# Editing an antibody against a bacterial peroxiredoxin

An aspartate on a short loop between a helix and a strand marks this site on a bacterial peroxiredoxin. Around it lie more acidic side chains and a largely hydrophobic helical patch. The binder is an antibody Fv, and numbering is sequential along each chain shown. All structures and binding effects described here are computed, not measured.

Target: MADKLLMVMVNTDPSNPQELGAPFFQATVAAAMDFEVEVVLTARAGELAKKGVAEKMFVMPGSPKSVYDFIKDAHEAGVKFFVCTPTLELWECTKEDLIPEIQDIVGGAYVIEQAMDDDVVTFTY

Starting design: VH: QVQLVQSGAEVKKPGASVKVSCKAFGYKFDRNKTHWVRQAPGQGLEWVGWIKLRRDRTNYAQKFQGRVTMTRDTSISTAYMELSRLRSDDTAVYYCARKGRFSIGFQIWGQGTMVTVSS VL: DIQMTQSPSSVSASVGDRVTIACRASESIWFLFNWYQQRPGKAPQLLIYAADELESGVPSRFSGSGSGTDFTLTINSLQPEDFATYYCQQSFVIHRTFGGGTKLEIK

Co-folded model of the target and the binder:
């Protein structure tokens, strides 16, 4: 029985805000169920890791909670957030430009090693 | 189905330590967290912390930081909670508990271990 | 830490009565909230999880409702075996917390 959820977030679209809520909601619920939960922000989704970006994004118009608030809730629940190395180059940011909730920067091999592990279930967004 | 069986009652003097065991019977013991919850006589439930059995990671309530240590022995499917520098207000029943497969609540509880701290 | 405030601390009721117990969280915990029943001398038992989901084997006279900060446990047509202490609990953050309990006594 798997005890770890790996979420690979590849493609996010700020103009379609409904898509931004589900991954963080599912991550938070999985952590509440005592699963280990890791979220890897890569490619287009990597922009969410940059300071100042997620706090200006909202799942619903008029919502009092930003996407960054959902990231903070998930982090408080024990979810670990990572960014892929190529994503930093894509968005021209350094480690200092990242939100504090980013646990570490990982390479592509990390994602594949986890995805091929029998104890890990992987969701891709 | 998972069952949790705890070690027997303990009587301790102030300043001593106590170590309570919680043995799991059932599938996949080493994949889940074991939580510890205590209840002083006539009082409510108080969460002490958890240990993640597979990766030997812990998290303790602030009140117990520095006095509680949780360990495990996966070869005998057993989790441990040790509380040091005991005080009379540590007198309580200590429970181990685990979440169910599809639940966010503590579905499975040990029978409890009474720890009495008296001079 | 998230504080969980239960009310009332005790309630006296008769068999057949409808009883309602409230619990309030100090901040929003979504639906990540549970109710436990504890009989004297016994370990707590999970009664309701995720605010409104009955645990397996729990009679349908029990129901839960609420989300965010305000939660309610309702017992319809109280039975003799329901006289126990009830605890609420949040599972939203790593540091779990329980309410102070509500003792349900026979009138």
């Amino acid at each position: 029985m798997a005890d770890k959820l790996l979420m690979v977030m590849v493609n996010t679209d700020p103009s379609n805000p409904q898509e931004l809520g589900a991954p963080f909601f599912q991550a938070t619920v999985a952590a509440a169920m005592d699963f280990e939960v890791e979220v890897v922000l890569t490619a287009r989704a990597g922009e969410l890791a940059k300071k100042g970006v997620a706090e200006k994004m909202f799942v619903m118009p008029g919502s009092p909670k930003s996407v960054y608030d959902f990231i903070k809730d998930a982090h408080e629940a024990g979810v670990k957030f990572f960014v892929c190395t190529p994503t930093l180059e894509l968005w021209e940011c350094t480690k200092e430009d990242l939100i504090p909730e980013i646990q570490d920067i990982v390479g592509g091999a990390y994602v594949i090693e986890q995805a091929m592990d029998d104890d890990v279930v992987t969701f891709t967004y | 189905q998972v069952q949790l069986v705890q070690s027997g009652a303990e009587v301790k003097k102030p300043g001593a330590s106590v170590k309570v065991s919680c043995k799991a019977f059932g599938y996949k013991f080493d994949r889940n967290k074991t939580h510890w919850v205590r209840q002083a006589p006539g009082q409510g439930l108080e969460w002490v912390g958890w240990i993640k059995l597979r990766r030997d990671r812990t998290n303790y309530a602030q009140k117990f930081q520095g006095r509680v240590t949780m360990t495990r022995d996966t070869s005998i499917s057993t989790a441990y909670m040790e509380l040091s520098r005991l005080r009379s207000d540590d007198t309580a029943v200590y429970y181990c508990a685990r979440k169910g497969r599809f639940s966010i609540g503590f579905q499975i509880w040990g029978q409890g271990t009474m720890v009495t701290v008296s001079s | 830490d998230i504080q969980m405030t239960q009310s009332p601390s005790s309630v006296s009721a008769s068999v057949g009565d409808r009883v309602t117990i409230a619990c309030r969280a100090s901040e929003s915990i979504w639906f990540l909230f549970n109710w436990y029943q504890q009989r004297p001398g016994k370990a707590p038992q999970l009664l309701i999880y995720a605010a409104d989901e009955l645990e397996s084997g729990v009679p349908s006279r029990f129901s839960g409702s609420g989300s965010g900060t305000d939660f309610t446990l309702t017992i319809n047509s109280l039975q003799p075996e329901d006289f126990a202490t009830y605890y609420c609990q949040q599972s939203f953050v790593i540091h779990r917390t329980f309410g102070g309990g509500t003792k349900l006594e026979i009138k």

That aspartate is the target's Asp34. At the start it forms salt bridges with heavy Lys33, heavy Lys99 and light Arg96, and a hydrogen bond with heavy His35. Heavy-chain arginines pair with the target's Asp3, Glu36 and Asp119, while CDR-L1 covers the helical patch. Below, binder residues are marked heavy or light, and all others belong to the target. Each design is compared with the parent, meaning the best design so far.

1. Light Val93→Ser, in CDR-L3, ranks higher than the starting design. Valine only rests against Glu76, whereas serine keeps that contact and adds a hydrogen bond. A small hydroxyl probably suits this carboxylate better than a branched hydrocarbon does. Nearby, light Trp30 gains a hydrogen bond to Asp73, and light Ile94 loses contact with Ala77. This design becomes the parent.

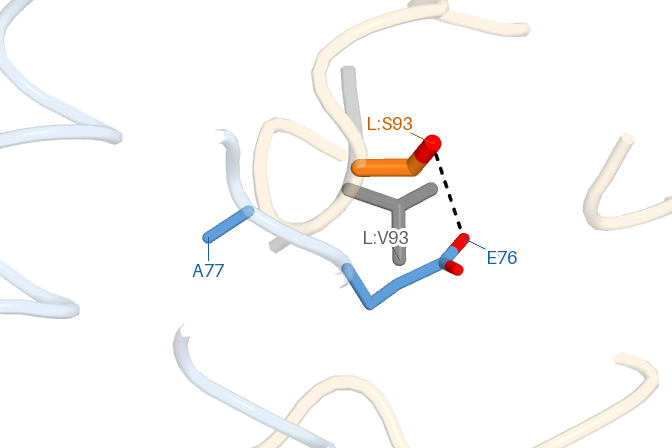
Light Val93→Ser beside the target's Glu76 and Ala77, with the old side chain gray, the new one orange and target residues blue. Here and below, any dashes link polar atoms that lie close in one sampled model; the discussion ignores those that don't recur across predictions.

2. Heavy Lys33→Tyr, in CDR-H1, has a positive predicted effect. Tyrosine gives up the salt bridge to Asp34 but still lies against it, and heavy Lys52 gains a salt bridge to Glu36 and a hydrogen bond to the Asp3 backbone. Because Asp34 has other cationic partners, the lost charge may have been redundant. The edit is carried forward.

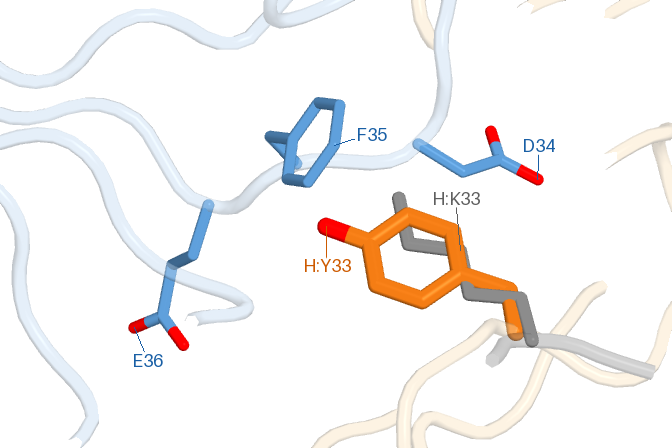
Heavy Lys33→Tyr with the target's Asp34, Phe35 and Glu36.

3. Heavy Arg101→Glu, in CDR-H3, leaves the ranking about unchanged. Arginine leans on Met1, which glutamate hardly reaches. Among other shifts, heavy Arg31 loses its salt bridge to Asp119, while heavy Arg54 gains a hydrogen bond to the Met1 backbone. Tolerance of a charge reversal suggests that this position contributes little, or that the shifts cancel. The parent stays.

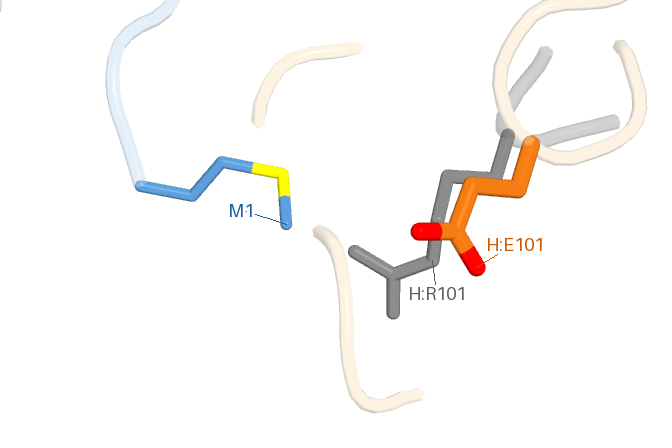
Heavy Arg101→Glu near the target's Met1.

4. Heavy Arg31→Lys, in CDR-H1, is neither favored nor disfavored by the calculation. Lysine preserves the salt bridge to Asp119, touches Asp3 and hydrogen-bonds to the Met1 backbone. The two cations appear interchangeable here despite the added contacts, and the edit is not kept.

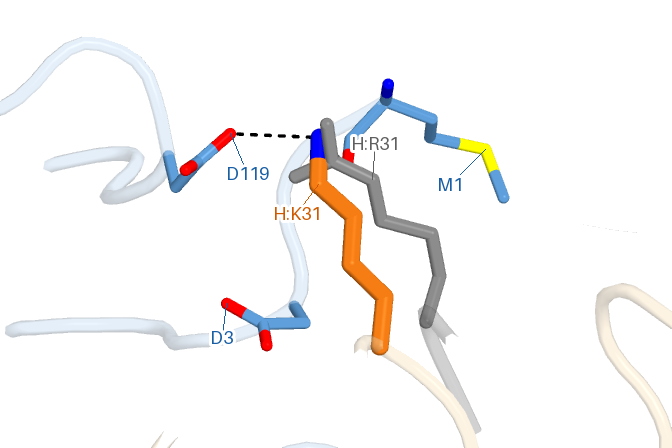
Heavy Arg31→Lys among the target's Met1, Asp3 and Asp119.

5. Heavy Arg55→Asn, heavy Ser103→Met and light Ser93→Asp together make a far poorer predicted binder. In CDR-H2, asparagine loses the arginine's salt bridges to Asp3 and Glu36. Light Asp93 replaces the hydrogen bond to Glu76 with a close approach of two negative charges. Heavy position 103, in CDR-H3, only grazes Met33 either way. Lost attraction and new repulsion are both plausible causes, but their shares cannot be separated. None of the edits is retained.

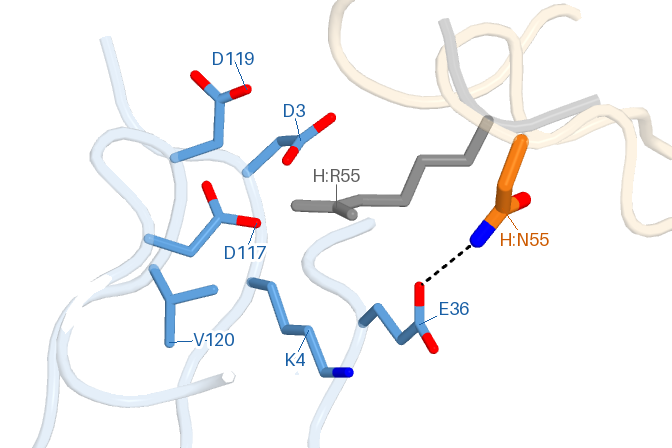
Heavy Arg55→Asn with target residues including Asp3, Lys4 and Glu36.

6. Heavy Lys99→Arg, in CDR-H3, ranks lower. Lysine both forms a salt bridge with Asp34 and donates a hydrogen bond to the Ala32 backbone. Arginine still touches Asp34 but loses the bridge and bonds to the Met33 backbone instead, while heavy Phe102 and heavy Ile104 come away from Met33. The charge is the same, so the likely problem is shape: a broad guanidinium group may not fit where a compact ammonium does. The parent keeps its lysine.

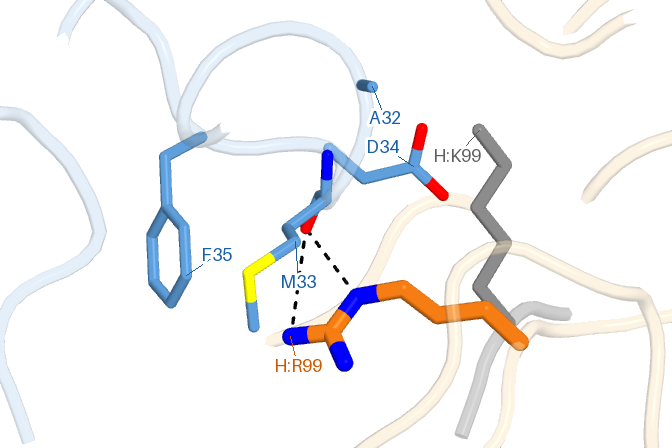
Heavy Lys99→Arg alongside the target's Ala32, Met33, Asp34 and Phe35.

7. For heavy Lys28→Trp, in CDR-H1, the predicted effect is neutral. Lysine scarcely meets Met1, and tryptophan settles against it. Chain ends are often mobile, which may be why covering this one earns nothing. The edit is set aside.

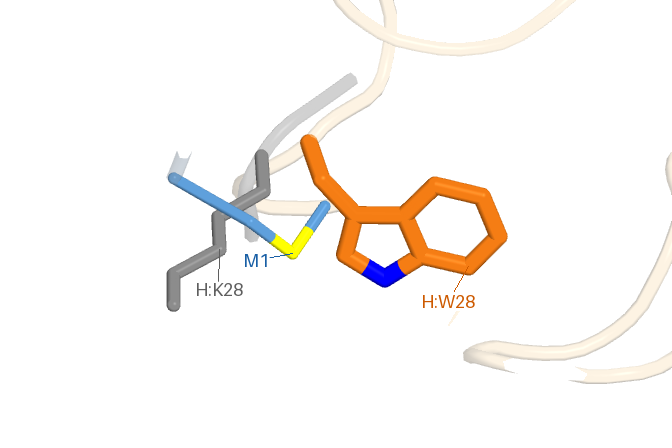
Heavy Lys28→Trp next to the target's Met1.

8. Light Leu32→Arg, in CDR-L1, is strongly disfavored by the calculation. Leucine sits against Ala32 on the hydrophobic patch. The variant cannot be placed reliably on the target, so its contacts are unknown. A reasonable inference is that a long, charged side chain finds neither room nor a countercharge there. Leucine remains.

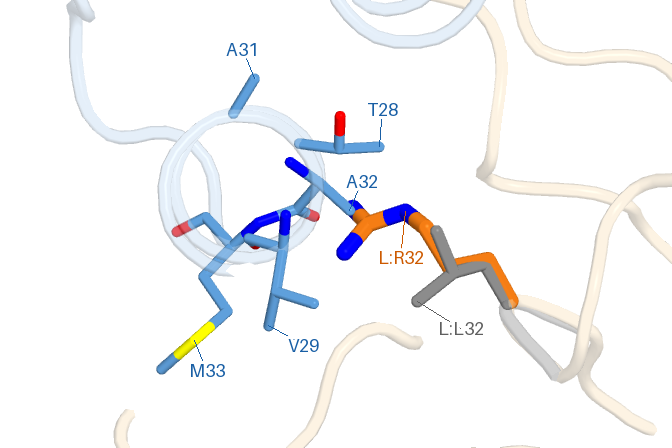
Light Leu32→Arg, laid onto the parent's pose, near the target's Thr28, Val29 and Ala32.

9. Heavy Arg57→Asn, heavy Ile104→Val and light Ile94→Tyr rank about level with the parent. In CDR-H2, asparagine trades a salt bridge with Glu36 for a hydrogen bond and removes a positive charge from beside Lys80. In CDR-H3, valine still covers Ala32 and Met33. In CDR-L3, tyrosine adds contact with Ala77 and keeps the main-chain hydrogen bond to Glu76, which needs no particular side chain. The edits may each be mild or may offset one another, and the parent is unchanged.

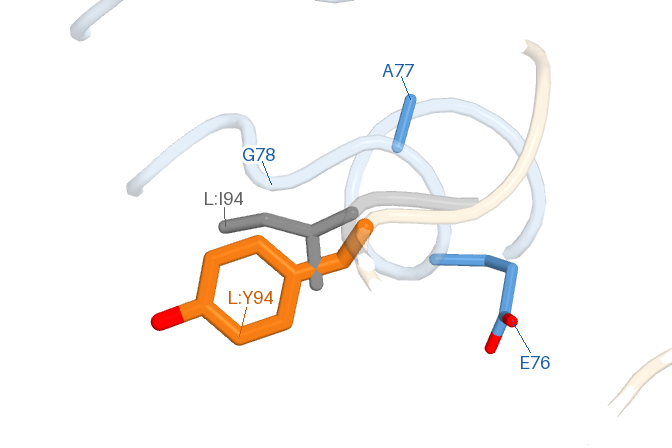
Light Ile94→Tyr with the target's Glu76, Ala77 and Gly78.

10. Heavy Lys99→Val, heavy Ser103→Met and light Arg96→Thr have a large negative predicted effect. In the parent, heavy Lys99 and light Arg96, the latter in CDR-L3, supply the salt bridges to Asp34, while heavy Ser103 merely brushes Met33. No dependable pose emerges for the variant. Stripping both cations from Asp34 is a plausible cause, although no single edit can be blamed. All three are dropped.

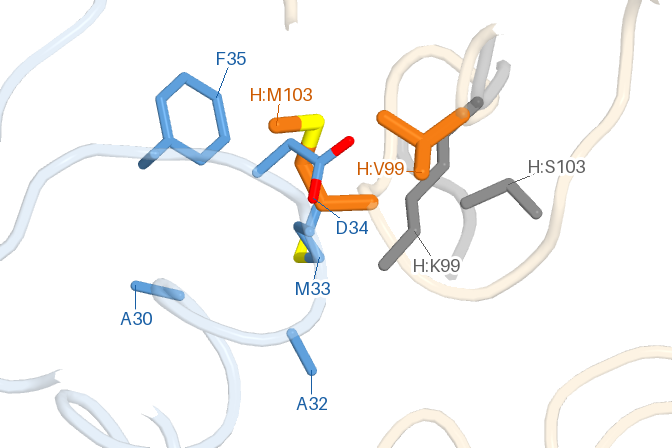
Heavy Ser103→Met and heavy Lys99→Val, laid onto the parent's pose, by the target's Ala32, Met33 and Asp34.

11. Heavy Arg31→Tyr gives a comparable predicted binder. The salt bridge to Asp119 gives way to packing against Met1, and heavy Arg54 picks up contacts with Asp3 and the Met1 backbone. This bridge seems dispensable, perhaps because the new contacts compensate. The parent stands.

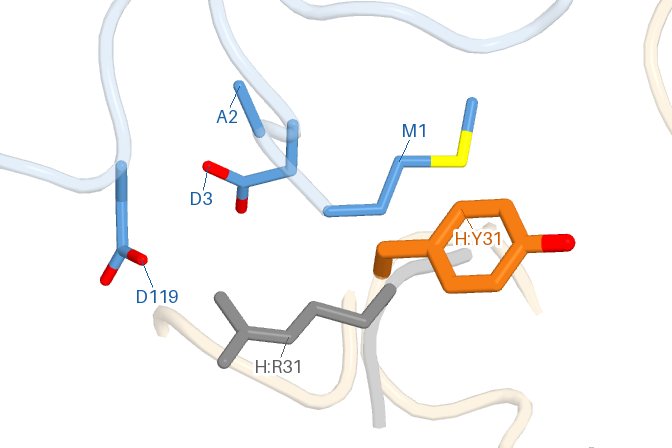
Heavy Arg31→Tyr with the target's Met1, Ala2, Asp3 and Asp119.

12. Heavy Leu53→Pro, heavy Arg54→Lys and light Arg96→Thr are together favored by the calculation. In CDR-H2, heavy position 53 has no stable target contact before or after, and heavy Lys54 keeps the salt bridge to Asp119 but not the one to Asp3. Light Thr96 gives up the bridge to Asp34. New packing appears elsewhere: heavy Arg31 on Asp3, heavy Arg55 on Glu36 and heavy Phe102 on Phe35. The contacts do not fully explain the gain; proline may steady the loop, or the cations may be less crowded. Since light Thr96 is tolerated here, suspicion in design 10 falls on losing heavy Lys99, alone or along with light Arg96. All three edits enter the parent.

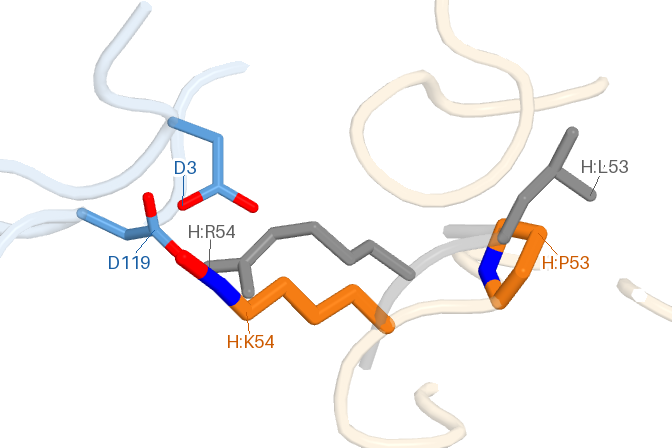
Heavy Arg54→Lys and heavy Leu53→Pro with the target's Asp3 and Asp119.

13. With heavy Phe102→Leu, heavy Ile104→Pro and light Trp30→Tyr, the ranking hardly moves. In CDR-H3, leucine keeps the contacts with Met1, Met33 and Phe35, while proline largely withdraws from Ala32 and Met33. In CDR-L1, tyrosine holds on to Phe25 and Asp73, loses Thr28 and Phe70, and gains a hydrogen bond to Lys65. That polar gain may balance the lost packing. The edits are not adopted.

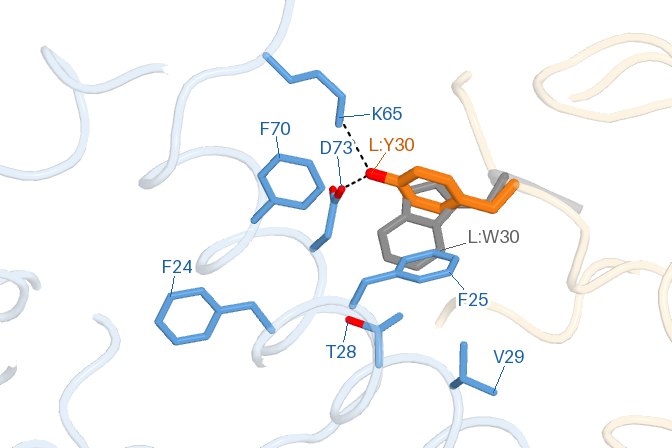
Light Trp30→Tyr amid target residues including Phe25, Thr28, Lys65, Phe70 and Asp73.

14. Heavy Arg31→Thr, heavy Tyr33→Pro and light Ser91→Asp rank far lower. Threonine loses the salt bridge to Asp119 and the hydrogen bond to Met1, and proline touches Asp34 but no longer Phe35. Heavy Lys52 also loses its bridge to Asp3. Light position 91, in CDR-L3, stays at the fringe of Ala32. Heavy position 31 tolerates other replacements, so the proline's backbone constraint or an unpaired carboxylate near the hydrophobic patch may matter more, though neither is tested alone. The parent is retained.

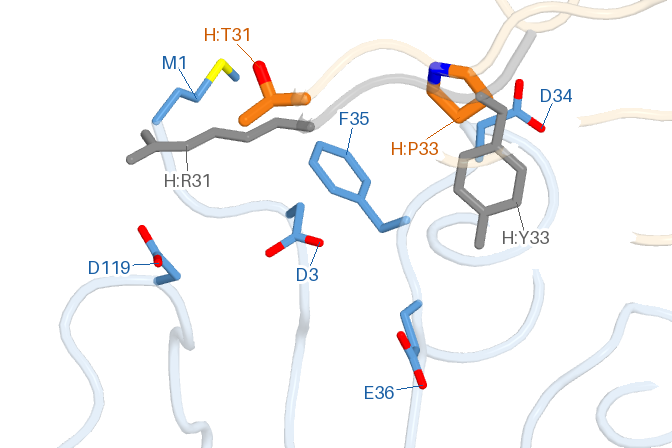
Heavy Arg31→Thr and heavy Tyr33→Pro with target residues including Met1, Asp3, Asp34, Phe35 and Asp119.

The best overall is design 12, which carries light Val93→Ser, heavy Lys33→Tyr, heavy Leu53→Pro, heavy Arg54→Lys and light Arg96→Thr. It is a far better predicted binder than the starting design, and its interface is modelled with confidence.

Final design: VH: QVQLVQSGAEVKKPGASVKVSCKAFGYKFDRNYTHWVRQAPGQGLEWVGWIKPKRDRTNYAQKFQGRVTMTRDTSISTAYMELSRLRSDDTAVYYCARKGRFSIGFQIWGQGTMVTVSS VL: DIQMTQSPSSVSASVGDRVTIACRASESIWFLFNWYQQRPGKAPQLLIYAADELESGVPSRFSGSGSGTDFTLTINSLQPEDFATYYCQQSFSIHTTFGGGTKLEIK

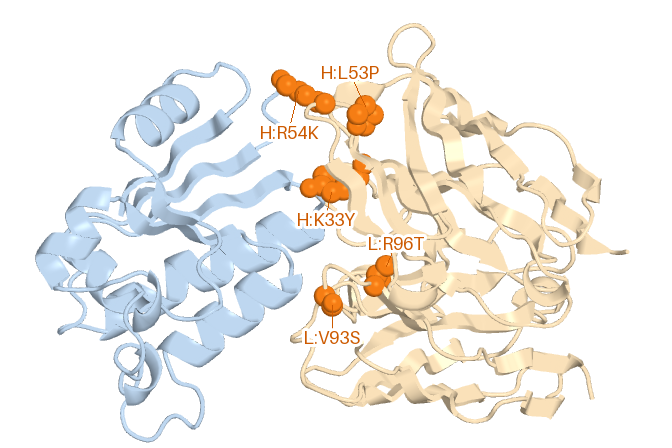
The final complex, with the target pale blue, the binder pale orange and side chains that differ from the start as orange spheres.

Against this target, the predictions favor well-placed positive charge over sheer quantity. Asp34 is best served by lysine at heavy 99, accompanied by heavy His35 and a tyrosine at heavy 33, and it can then do without a cation at light 96. The other carboxylates on that side, Asp3, Glu36 and Asp119, pair with basic CDR-H2 residues at heavy 52, 54, 55 and 57.

On the helices, the predictions favor aromatic side chains at light 30 and 31 over Phe25, leucine at light 32 against Ala32, and nonpolar residues at heavy 102 and 104 around Met33. Glu76 prefers a small, neutral hydrogen-bond donor at light 93. Heavy 28, 31 and 101, near the target's N-terminus, accept changes with little predicted gain. The edits to avoid are replacing heavy Lys99, even with arginine, and putting a bulky cation at light 32. With less certainty, since they appear only in combinations, the predictions also argue against acids at light 91 or 93, proline at heavy 33 and the loss of heavy Arg55.